# Reshaping a minibinder for BgtE-20062, swap by swap

The target is BgtE-20062, from the powdery mildew fungus Blumeria graminis: MRPSSLLICLGIWLPSCVSELEFGNYRCGNGVTVRDYNIRMAFVAAQRRISGLSANEHQVLQDLLYTGVLARSANEALYQWEVDVPDSSGSSNYRYKYKITFNVSYEIRWIIYYRENGNTFTEVDCCTRL

The starting design is a three-helix minibinder of 65 residues: MEEFDRRYGFRLEGLSPAEAREELLVIFDELADEMEYLKEEGDEENFSRAFRMFLDAVRLERALQ

The two are predicted to dock like this:
């Protein structure tokens, strides 16, 4: 990659490793489509939150850790941020939540959805890119 | 990166790494607000352009660690 004048002025060589992750629309097992706009806005919100952290706020980052079923096969720390999905229940009587799941390089690994069971939300599965 | 550099390059010139990270937080807020507006307007082309600049800002912020 050719360094830009901005990178040269800051004395930095960047690899092109911060990718435009696998954005797009995703279909979840409950029939809901999680739209690309909302995924990108969730990524932006997560990045703003993480980039604003001081050294004293390590606990906030730990609170974002994903410790669910799919994390068992991962060789890296994974974090989550909720996606705002306007019609989150579809035609279902259940309440759902949807989260982007990403690594320290801000690569999205999964969109995972959760179903409300009593007072908690239980992990259901990852959604599929359309 | 060219569009990011054209739009924000002068704001970051001459700053220390710590100062540049602070300015990038301001830039993050500006781009996020712009993206929210463009999403509401249905302006997909400019939304995508703003998002690409947001990614460039993330790349730079990460490199300043």
């Amino acid at each position: 990659m050719r360094p830009s004048s901005l990178l040269i002025c800051l004395g930095i060589w960047l690899p092109s490793c911060v990718s435009e992750l696998e954005f797009g629309n995703y279909r979840c097992g409950n029939g809901v489509t999680v739209r690309d706009y909302n995924i990108r806005m969730a990524f932006v919100a997560a990045q703003r939150r993480i980039s604003g952290l001081s050294a004293n706020e390590h606990q906030v980052l730990q609170d974002l850790l994903y410790t669910g079923v799919l994390a068992r096969s991962a060789n890296e720390a994974l974090y989550q941020w909720e996606v705002d999905v306007p019609d989150s229940s579809g035609s279902s009587n259940y309440r759902y939540k949807y989260k982007i799941t990403f690594n320290v390089s801000y690569e999205i690994r999964w969109i995972i959805y959760y179903r409300e069971n009593g007072n908690t939300f239980t992990e259901v599965d990852c959604c599929t890119r359309l | 990166m060219e569009e990011f550099d054209r739009r924000y390059g002068f704001r970051l010139e001459g700053l220390s790494p710590a100062e540049a990270r602070e300015e990038l937080l301001v830039i993050f807020d500006e781009l996020a607000d712009e993206m929210e507006y463009l999403k509401e307007e249905g302006d997909e082309e400019n939304f995508s352009r703003a998002f690409r600049m947001f990614l460039d800002a993330v790349r730079l912020e990460r490199a300043l660690q």

Every structure and every effect reported here is a computed prediction, not a measurement.

The site centers on a helical stretch of the target from Tyr37 to Arg48, which mixes hydrophobic Met41, Phe43 and Val44 with the long, charged side chains of Arg40 and Arg48. Binder helices 2 and 3 lie against it, while helix 1 and the end of helix 3 meet the target's leucine-rich N-terminal segment. Each variant is built from, and compared with, the best design so far, called the incumbent.

## 1. p.Glu44Arg/p.Leu60Asn

Once p.Glu44Arg/p.Leu60Asn is made, the predicted interaction with the target is undermined, and the starting design remains the incumbent.

Both swaps fall in helix 3. Binder Leu60 rests against target Leu6 and Leu10, whereas polar asparagine finds no lasting partner. Binder Glu44 only grazes target Tyr37, and its replacement brings a positive charge close to target Arg35. Lost packing and charge repulsion could each contribute, and the binder shifts position.

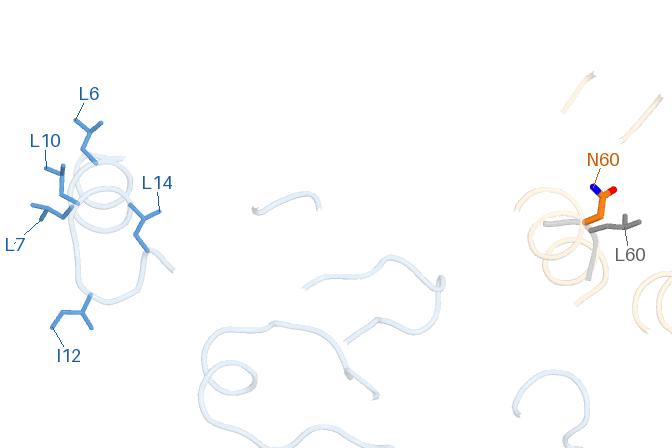
The p.Leu60Asn swap, with the old side chain in gray, the new one in orange, and target Leu6, Leu7, Leu10, Ile12 and Leu14 in blue. The close-ups each come from a single predicted structure, whose polar contacts are dashed; some don't hold up in repeat predictions, and the text doesn't count them.

## 2. p.Leu25Met/p.Ala32Phe/p.Val58Phe

The binder is altered by p.Leu25Met/p.Ala32Phe/p.Val58Phe. Its modelled grip on the target is thereby tightened, and all three swaps pass into the new incumbent.

In helix 2, little Ala32 reaches only target Arg48, while phenylalanine also covers target Met41, Val44 and Ala45. Binder Met25 keeps target Ser51 but loses Gly52, and binder Phe58 meets target Gln47 and Tyr106 as valine does. Filling hydrophobic space at position 32 is an appealing explanation, although this variant cannot separate the swaps.

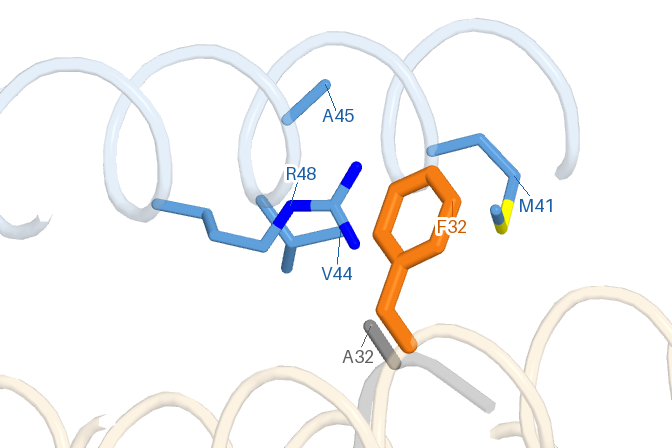
The p.Ala32Phe swap beside target Met41, Val44, Ala45 and Arg48.

## 3. p.Met1Leu/p.Lys39Leu

With p.Met1Leu/p.Lys39Leu, predicted binding deteriorates sharply versus the incumbent.

Binder Lys39, in helix 2, lies against target Tyr37 and Met41, but the shorter, branched leucine keeps only Tyr37. The binder's first residue also loses target Leu7. As the binder moves, helix 3 gives up contacts too, including the salt bridge from its Arg62 to target Glu57, so the damage may extend well beyond the swapped positions.

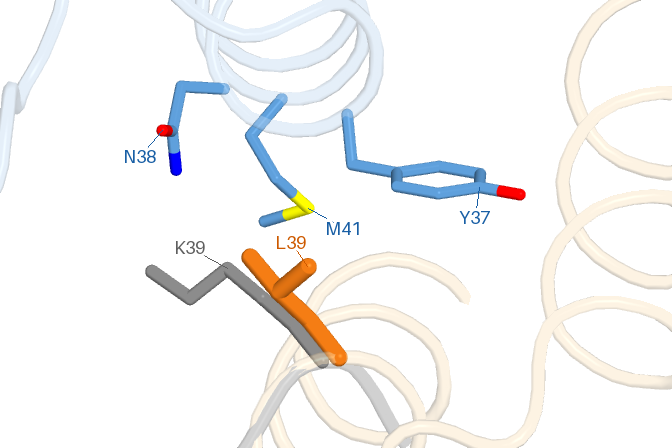
The p.Lys39Leu swap near target Tyr37, Asn38 and Met41.

## 4. p.Phe51Gln/p.Phe54Arg/p.Leu60Phe

Owing to p.Phe51Gln/p.Phe54Arg/p.Leu60Phe, the complex is expected to weaken greatly.

In the incumbent, Phe51 nestles among target Phe23, Arg40, Phe43 and Val44. Binder Phe54 meets target Val44 and Arg48, and binder Leu60 meets target Leu6 and Leu7. The variant cannot be placed reliably on the target, so its contacts are unknown. Trading central rings for polar and charged side chains plausibly strips the interface of its hydrophobic core.

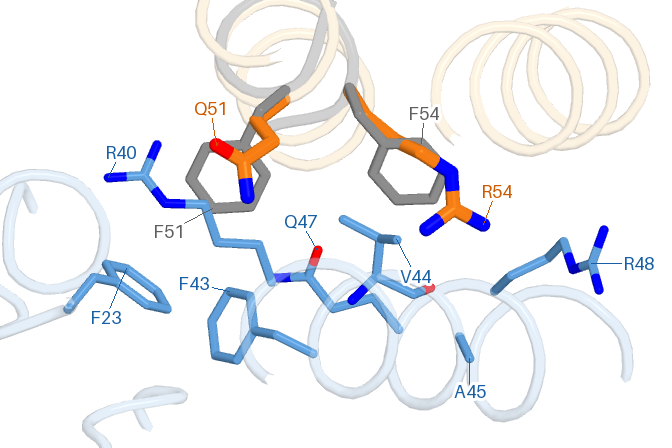
The p.Phe51Gln/p.Phe54Arg swaps, laid onto the incumbent's pose, near target Phe23, Arg40, Phe43, Val44 and Arg48.

## 5. p.Phe10Tyr/p.Phe32Asp

The binder is changed by p.Phe10Tyr/p.Phe32Asp. What follows for predicted binding is severe impairment.

Position 10, in helix 1, has no persistent target contact with either ring. Binder Asp32 forms a salt bridge with target Arg48 but abandons the packing against target Met41, Val44 and Ala45. Even with new hydrogen bonds elsewhere, the charge pair seems a poor trade for buried hydrophobic surface, though an indirect effect of binder Tyr10 remains possible.

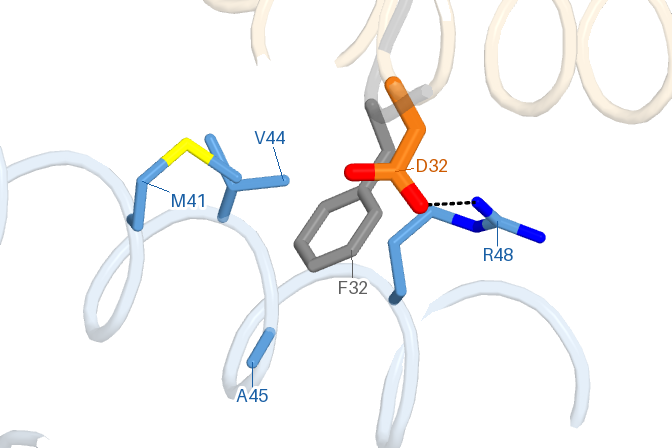
The p.Phe32Asp swap with target Met41, Val44, Ala45 and Arg48.

## 6. p.Glu2Asp

The p.Glu2Asp variant brings no real gain or loss in predicted binding, so the incumbent stays.

Binder Glu2, at the start of helix 1, merely brushes the target's Met1, and the shorter aspartate makes no regular contact. Keeping the same charge at a peripheral position probably changes little. Binder Arg59 also leaves target Leu14, at no evident cost.

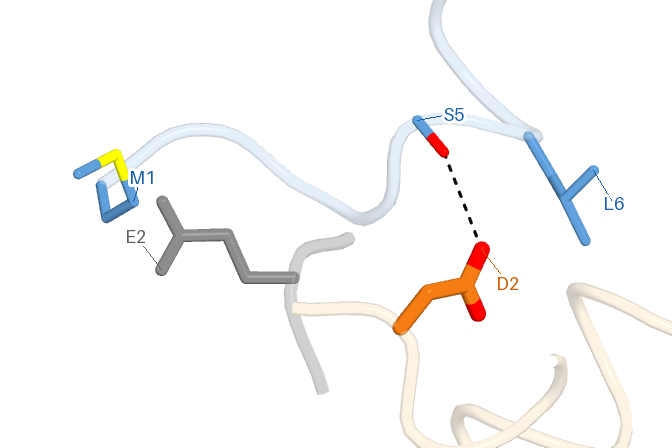
The p.Glu2Asp swap near target Met1, Ser5 and Leu6.

## 7. p.Phe28Asn/p.Leu64Ala

Once p.Phe28Asn/p.Leu64Ala is made, the computed interaction is badly undermined.

Binder Phe28, in helix 2, leans on target Arg48 and Ser51, and binder Leu64, at the end of helix 3, on target Leu10. Neither smaller replacement holds on to the target, and the binder shifts, shedding other contacts. Removing hydrophobic bulk may cost both direct packing and support for the helical bundle.

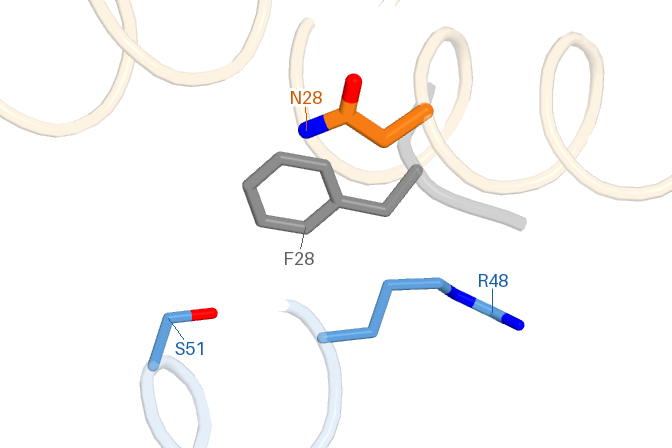
The p.Phe28Asn swap beside target Arg48 and Ser51.

## 8. p.Phe51Val/p.Phe54Trp

The binder is altered by p.Phe51Val/p.Phe54Trp. Its predicted grip is thereby loosened drastically.

These positions sit about a turn apart on helix 3, and in the incumbent both rings touch target Val44. Valine offers much less surface and suits a helix less well, while tryptophan needs extra room. No trustworthy arrangement of the complex emerges, so contacts cannot show which swap is responsible.

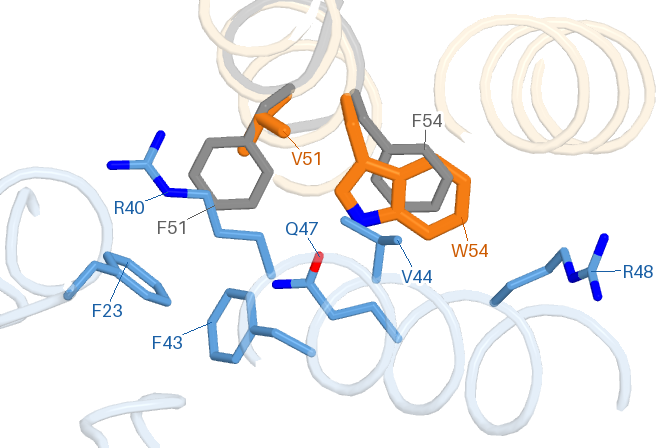
The p.Phe51Val/p.Phe54Trp swaps, laid onto the incumbent's pose, near target Phe23, Arg40, Phe43, Val44 and Arg48.

## 9. p.Phe32Tyr/p.Arg62Lys

With p.Phe32Tyr/p.Arg62Lys, modelled binding deteriorates versus the incumbent.

Binder Tyr32 covers the same target residues as phenylalanine, but brings a hydroxyl to a largely nonpolar patch. In helix 3, binder Arg62 pairs with target Glu57, whereas lysine loses that salt bridge and only skims target Ser51. Both swaps look conservative, yet either could account for the decline.

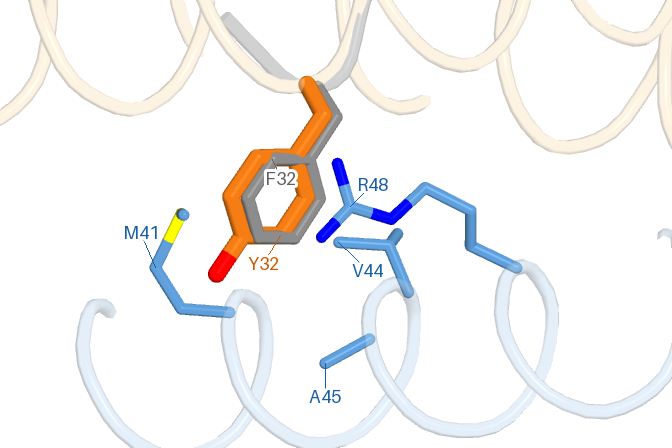
The p.Phe32Tyr swap against target Met41, Val44, Ala45 and Arg48.

## 10. p.Met25His/p.Phe47Tyr/p.Phe54Tyr

Owing to p.Met25His/p.Phe47Tyr/p.Phe54Tyr, the predicted complex weakens greatly.

Binder position 25 lets go of target Ser51. In helix 3, Tyr47 keeps target Tyr37 and Met41 but loses Arg40, while binder Tyr54 keeps target Val44 and exchanges Arg48 for Gln47, with which it forms a hydrogen bond. The binder moves, and its Phe32 slips off target Met41. The new bond apparently cannot repay the disturbed packing.

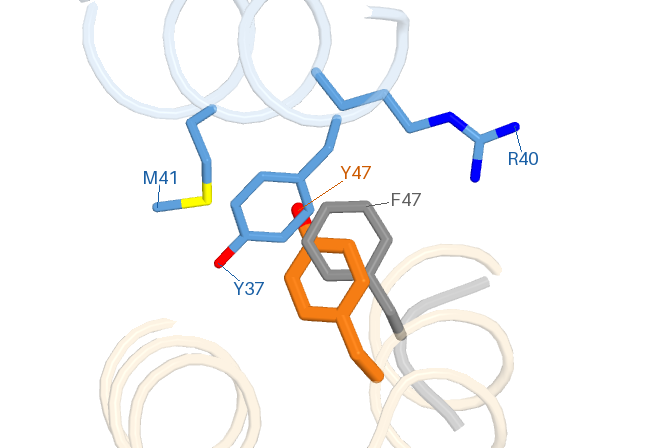
The p.Phe47Tyr swap among target Tyr37, Arg40 and Met41.

## 11. p.Leu12Ile/p.Arg21Glu/p.Gly42Phe

The binder is changed by p.Leu12Ile/p.Arg21Glu/p.Gly42Phe. What follows is a steep fall in expected binding.

In the incumbent, Leu12 lightly touches target Leu6, Gly42 lightly touches target Tyr37, and Arg21 has no stable target partner. Such faint contacts do not explain the result, and the variant has no dependable placement. The binder's fold may suffer, since a loop glycine often adopts backbone angles that other residues resist.

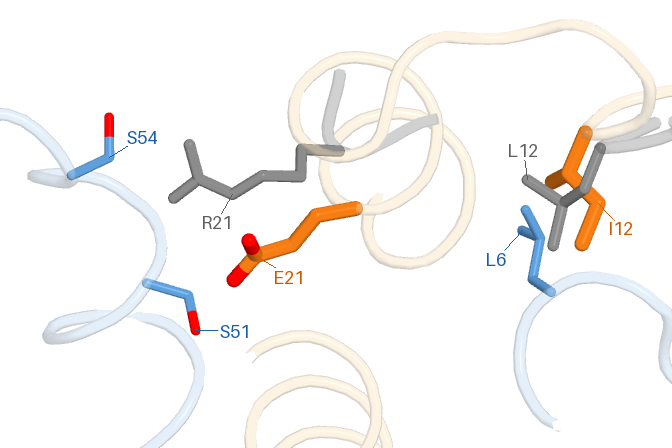
The p.Leu12Ile/p.Arg21Glu swaps, laid onto the incumbent's pose, with target Leu6, Ser51 and Ser54.

## 12. p.Leu60Met

The p.Leu60Met variant is one to drop, as it is predicted to bind the target worse.

Binder Leu60 sits against target Leu6 and Leu7, but methionine settles on neither, and the binder's Met1 and Arg59 lose their packing as well. This lone swap suggests that hydrophobicity is not enough here: leucine's branched shape seems to fit better than a flexible, unbranched chain.

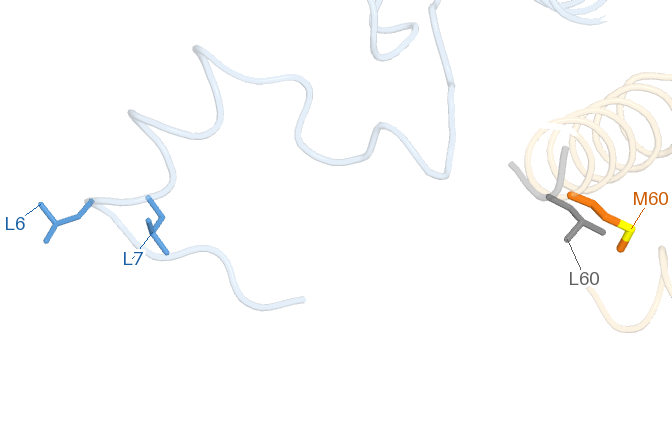
The p.Leu60Met swap beside target Leu6 and Leu7.

## 13. p.Lys39Tyr

Once p.Lys39Tyr is made, the predicted interaction is strengthened, and this variant becomes the incumbent.

Tyrosine retains lysine's contacts with target Tyr37 and Met41 and extends to target Asn38 and Asp84, hydrogen bonding to Asn38 and to the backbone of Asp84. The binder resettles, pairing its Glu44 with target Arg35 while losing some helix 2 packing on target Ser51 and Met41. The gain belongs to this swap, probably because a ring with a polar tip suits the mixed surface where target helix and loop meet.

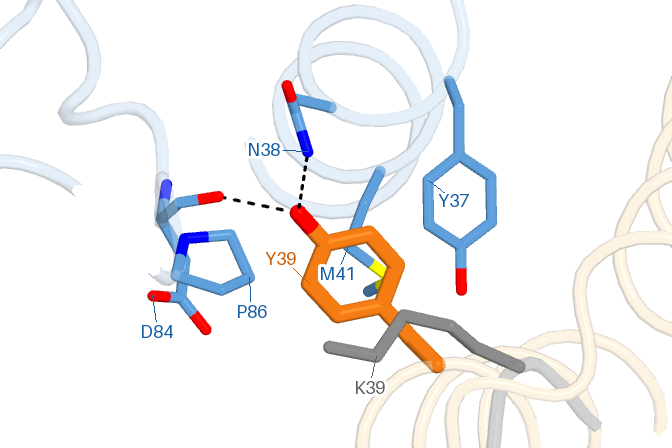
The p.Lys39Tyr swap among target Tyr37, Asn38, Met41, Asp84 and Pro86.

## 14. p.Tyr39Phe/p.Phe58Tyr

The binder is altered by p.Tyr39Phe/p.Phe58Tyr. Its computed grip is thereby greatly loosened.

Binder Phe39 still touches target Tyr37, Met41 and Asp84, but the hydrogen bonds vanish. Position 58 goes from resting on target Gln47 to grazing it and target Tyr106. In the shifted complex, binder Phe32 also loses target Met41 and Ala45. The missing hydroxyl at position 39 is a natural suspect, though it is not tested alone.

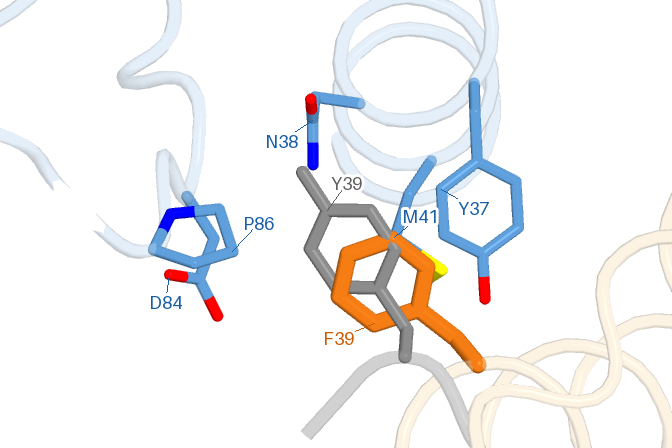
The p.Tyr39Phe swap with target Tyr37, Asn38, Met41, Asp84 and Pro86.

## 15. p.Leu55Pro

With p.Leu55Pro, predicted binding deteriorates versus the incumbent.

Binder Leu55 lies against target Val18, while proline keeps no firm contact and the binder changes position. Proline also lacks the backbone amide hydrogen that holds a helix together, so it may distort helix 3 right beside the aromatic residues facing the target.

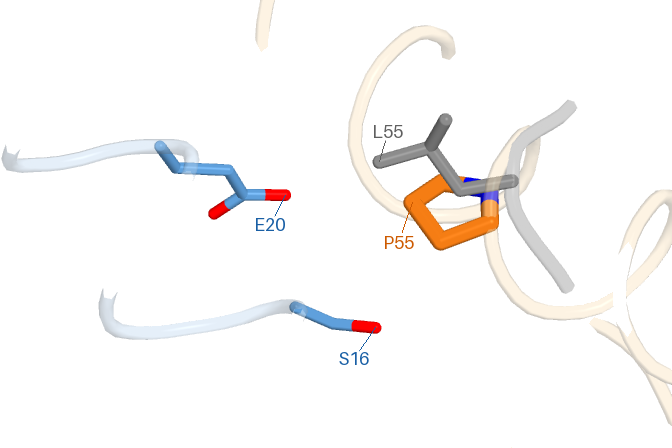
The p.Leu55Pro swap, with the old binder laid onto the new pose, near target Ser16 and Glu20.

## 16. p.Phe32Leu

Owing to p.Phe32Leu, the modelled complex weakens.

Leucine still reaches target Val44 and Arg48 but no longer covers Met41 and Ala45. With no other swap involved, this is the cleanest evidence that position 32 benefits from phenylalanine, presumably because its broad ring spans more of the target helix.

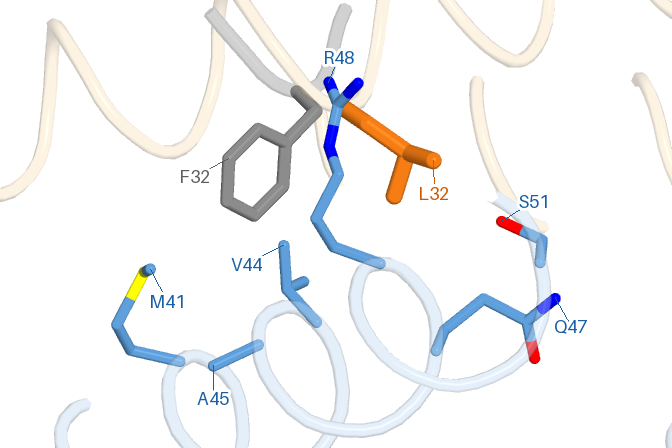
The p.Phe32Leu swap near target Met41, Val44, Ala45 and Arg48.

## 17. p.Phe54Trp/p.Phe58Tyr

The binder is changed by p.Phe54Trp/p.Phe58Tyr. What follows for predicted binding is enhancement, and both swaps are kept.

In the incumbent, Phe54 touches only target Val44, whereas the larger tryptophan spans target Phe43, Val44 and Gln47. Binder Tyr58 makes fainter contact with target Gln47 than phenylalanine does. As the binder adjusts, its Arg59 gains target Ser19 and its Ala63 gains target Ile12, while its Phe51 leaves target Phe43.

Wider coverage by tryptophan may drive the gain, but neither swap is isolated. Each also appears in a much poorer variant, 8 or 14. That casts suspicion on their companions there, p.Phe51Val and p.Tyr39Phe, although the surrounding sequences differ.

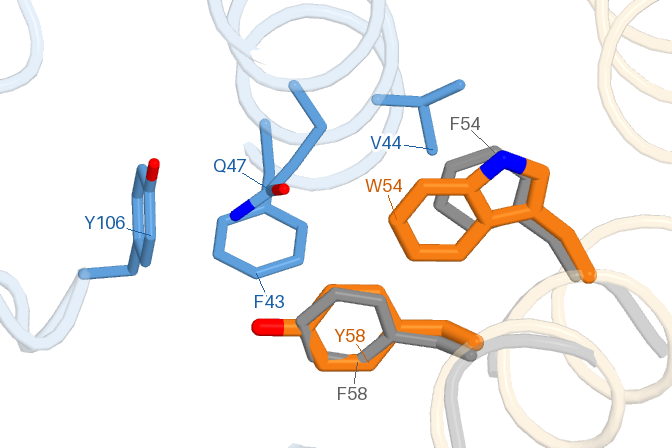
The p.Phe54Trp/p.Phe58Tyr swaps, with the old binder laid onto the new pose, beside target Phe43, Val44, Gln47 and Tyr106.

## What this target wants from a binder

Variant 17 is the best design overall and is predicted to bind far better than the starting design, from which it differs by p.Leu25Met/p.Ala32Phe/p.Lys39Tyr/p.Phe54Trp/p.Val58Tyr.

Its sequence is: MEEFDRRYGFRLEGLSPAEAREELMVIFDELFDEMEYLYEEGDEENFSRAFRMWLDAYRLERALQ

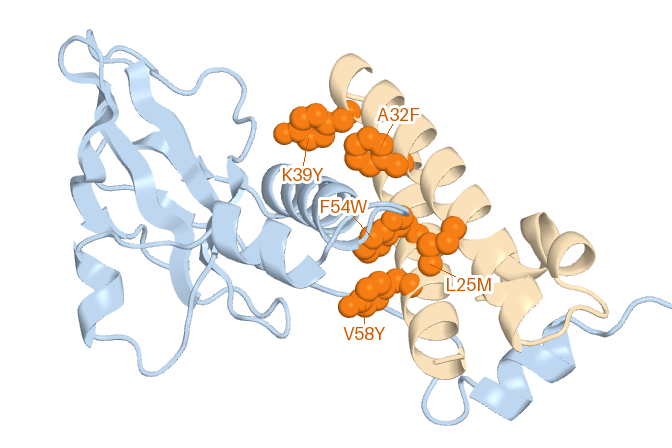
The whole final complex, with the target in pale blue, the binder in pale orange, and side chains that differ from the start as orange spheres.

The predictions favor aromatic side chains wrapped around the target helix from Tyr37 to Arg48. The firmest evidence is in binder helix 2. Position 32 does best with phenylalanine lying across target Met41, Val44, Ala45 and Arg48, and position 39 with tyrosine, which combines packing with hydrogen bonds to target Asn38 and the Asp84 backbone. In binder helix 3, Phe47, Phe51 and Trp54 complete the aromatic face, and leucines at 55 and 60 meet the target's N-terminal region. The individual value of binder Met25 and Tyr58 is unresolved.

Around this core, the modelled interface answers target arginines with acidic side chains: binder Glu13, Asp29 and Glu44 pair with target Arg2, Arg48 and Arg35, respectively.

The predictions disfavor leucine at binder position 32, proline at 55 and methionine at 60. Less directly, the combined swaps argue against small or polar replacements for the binder's phenylalanines at 28, 32, 47 and 51, losing the hydroxyl at 39, adding bulk at loop position 42, and placing a positive charge near target Arg35.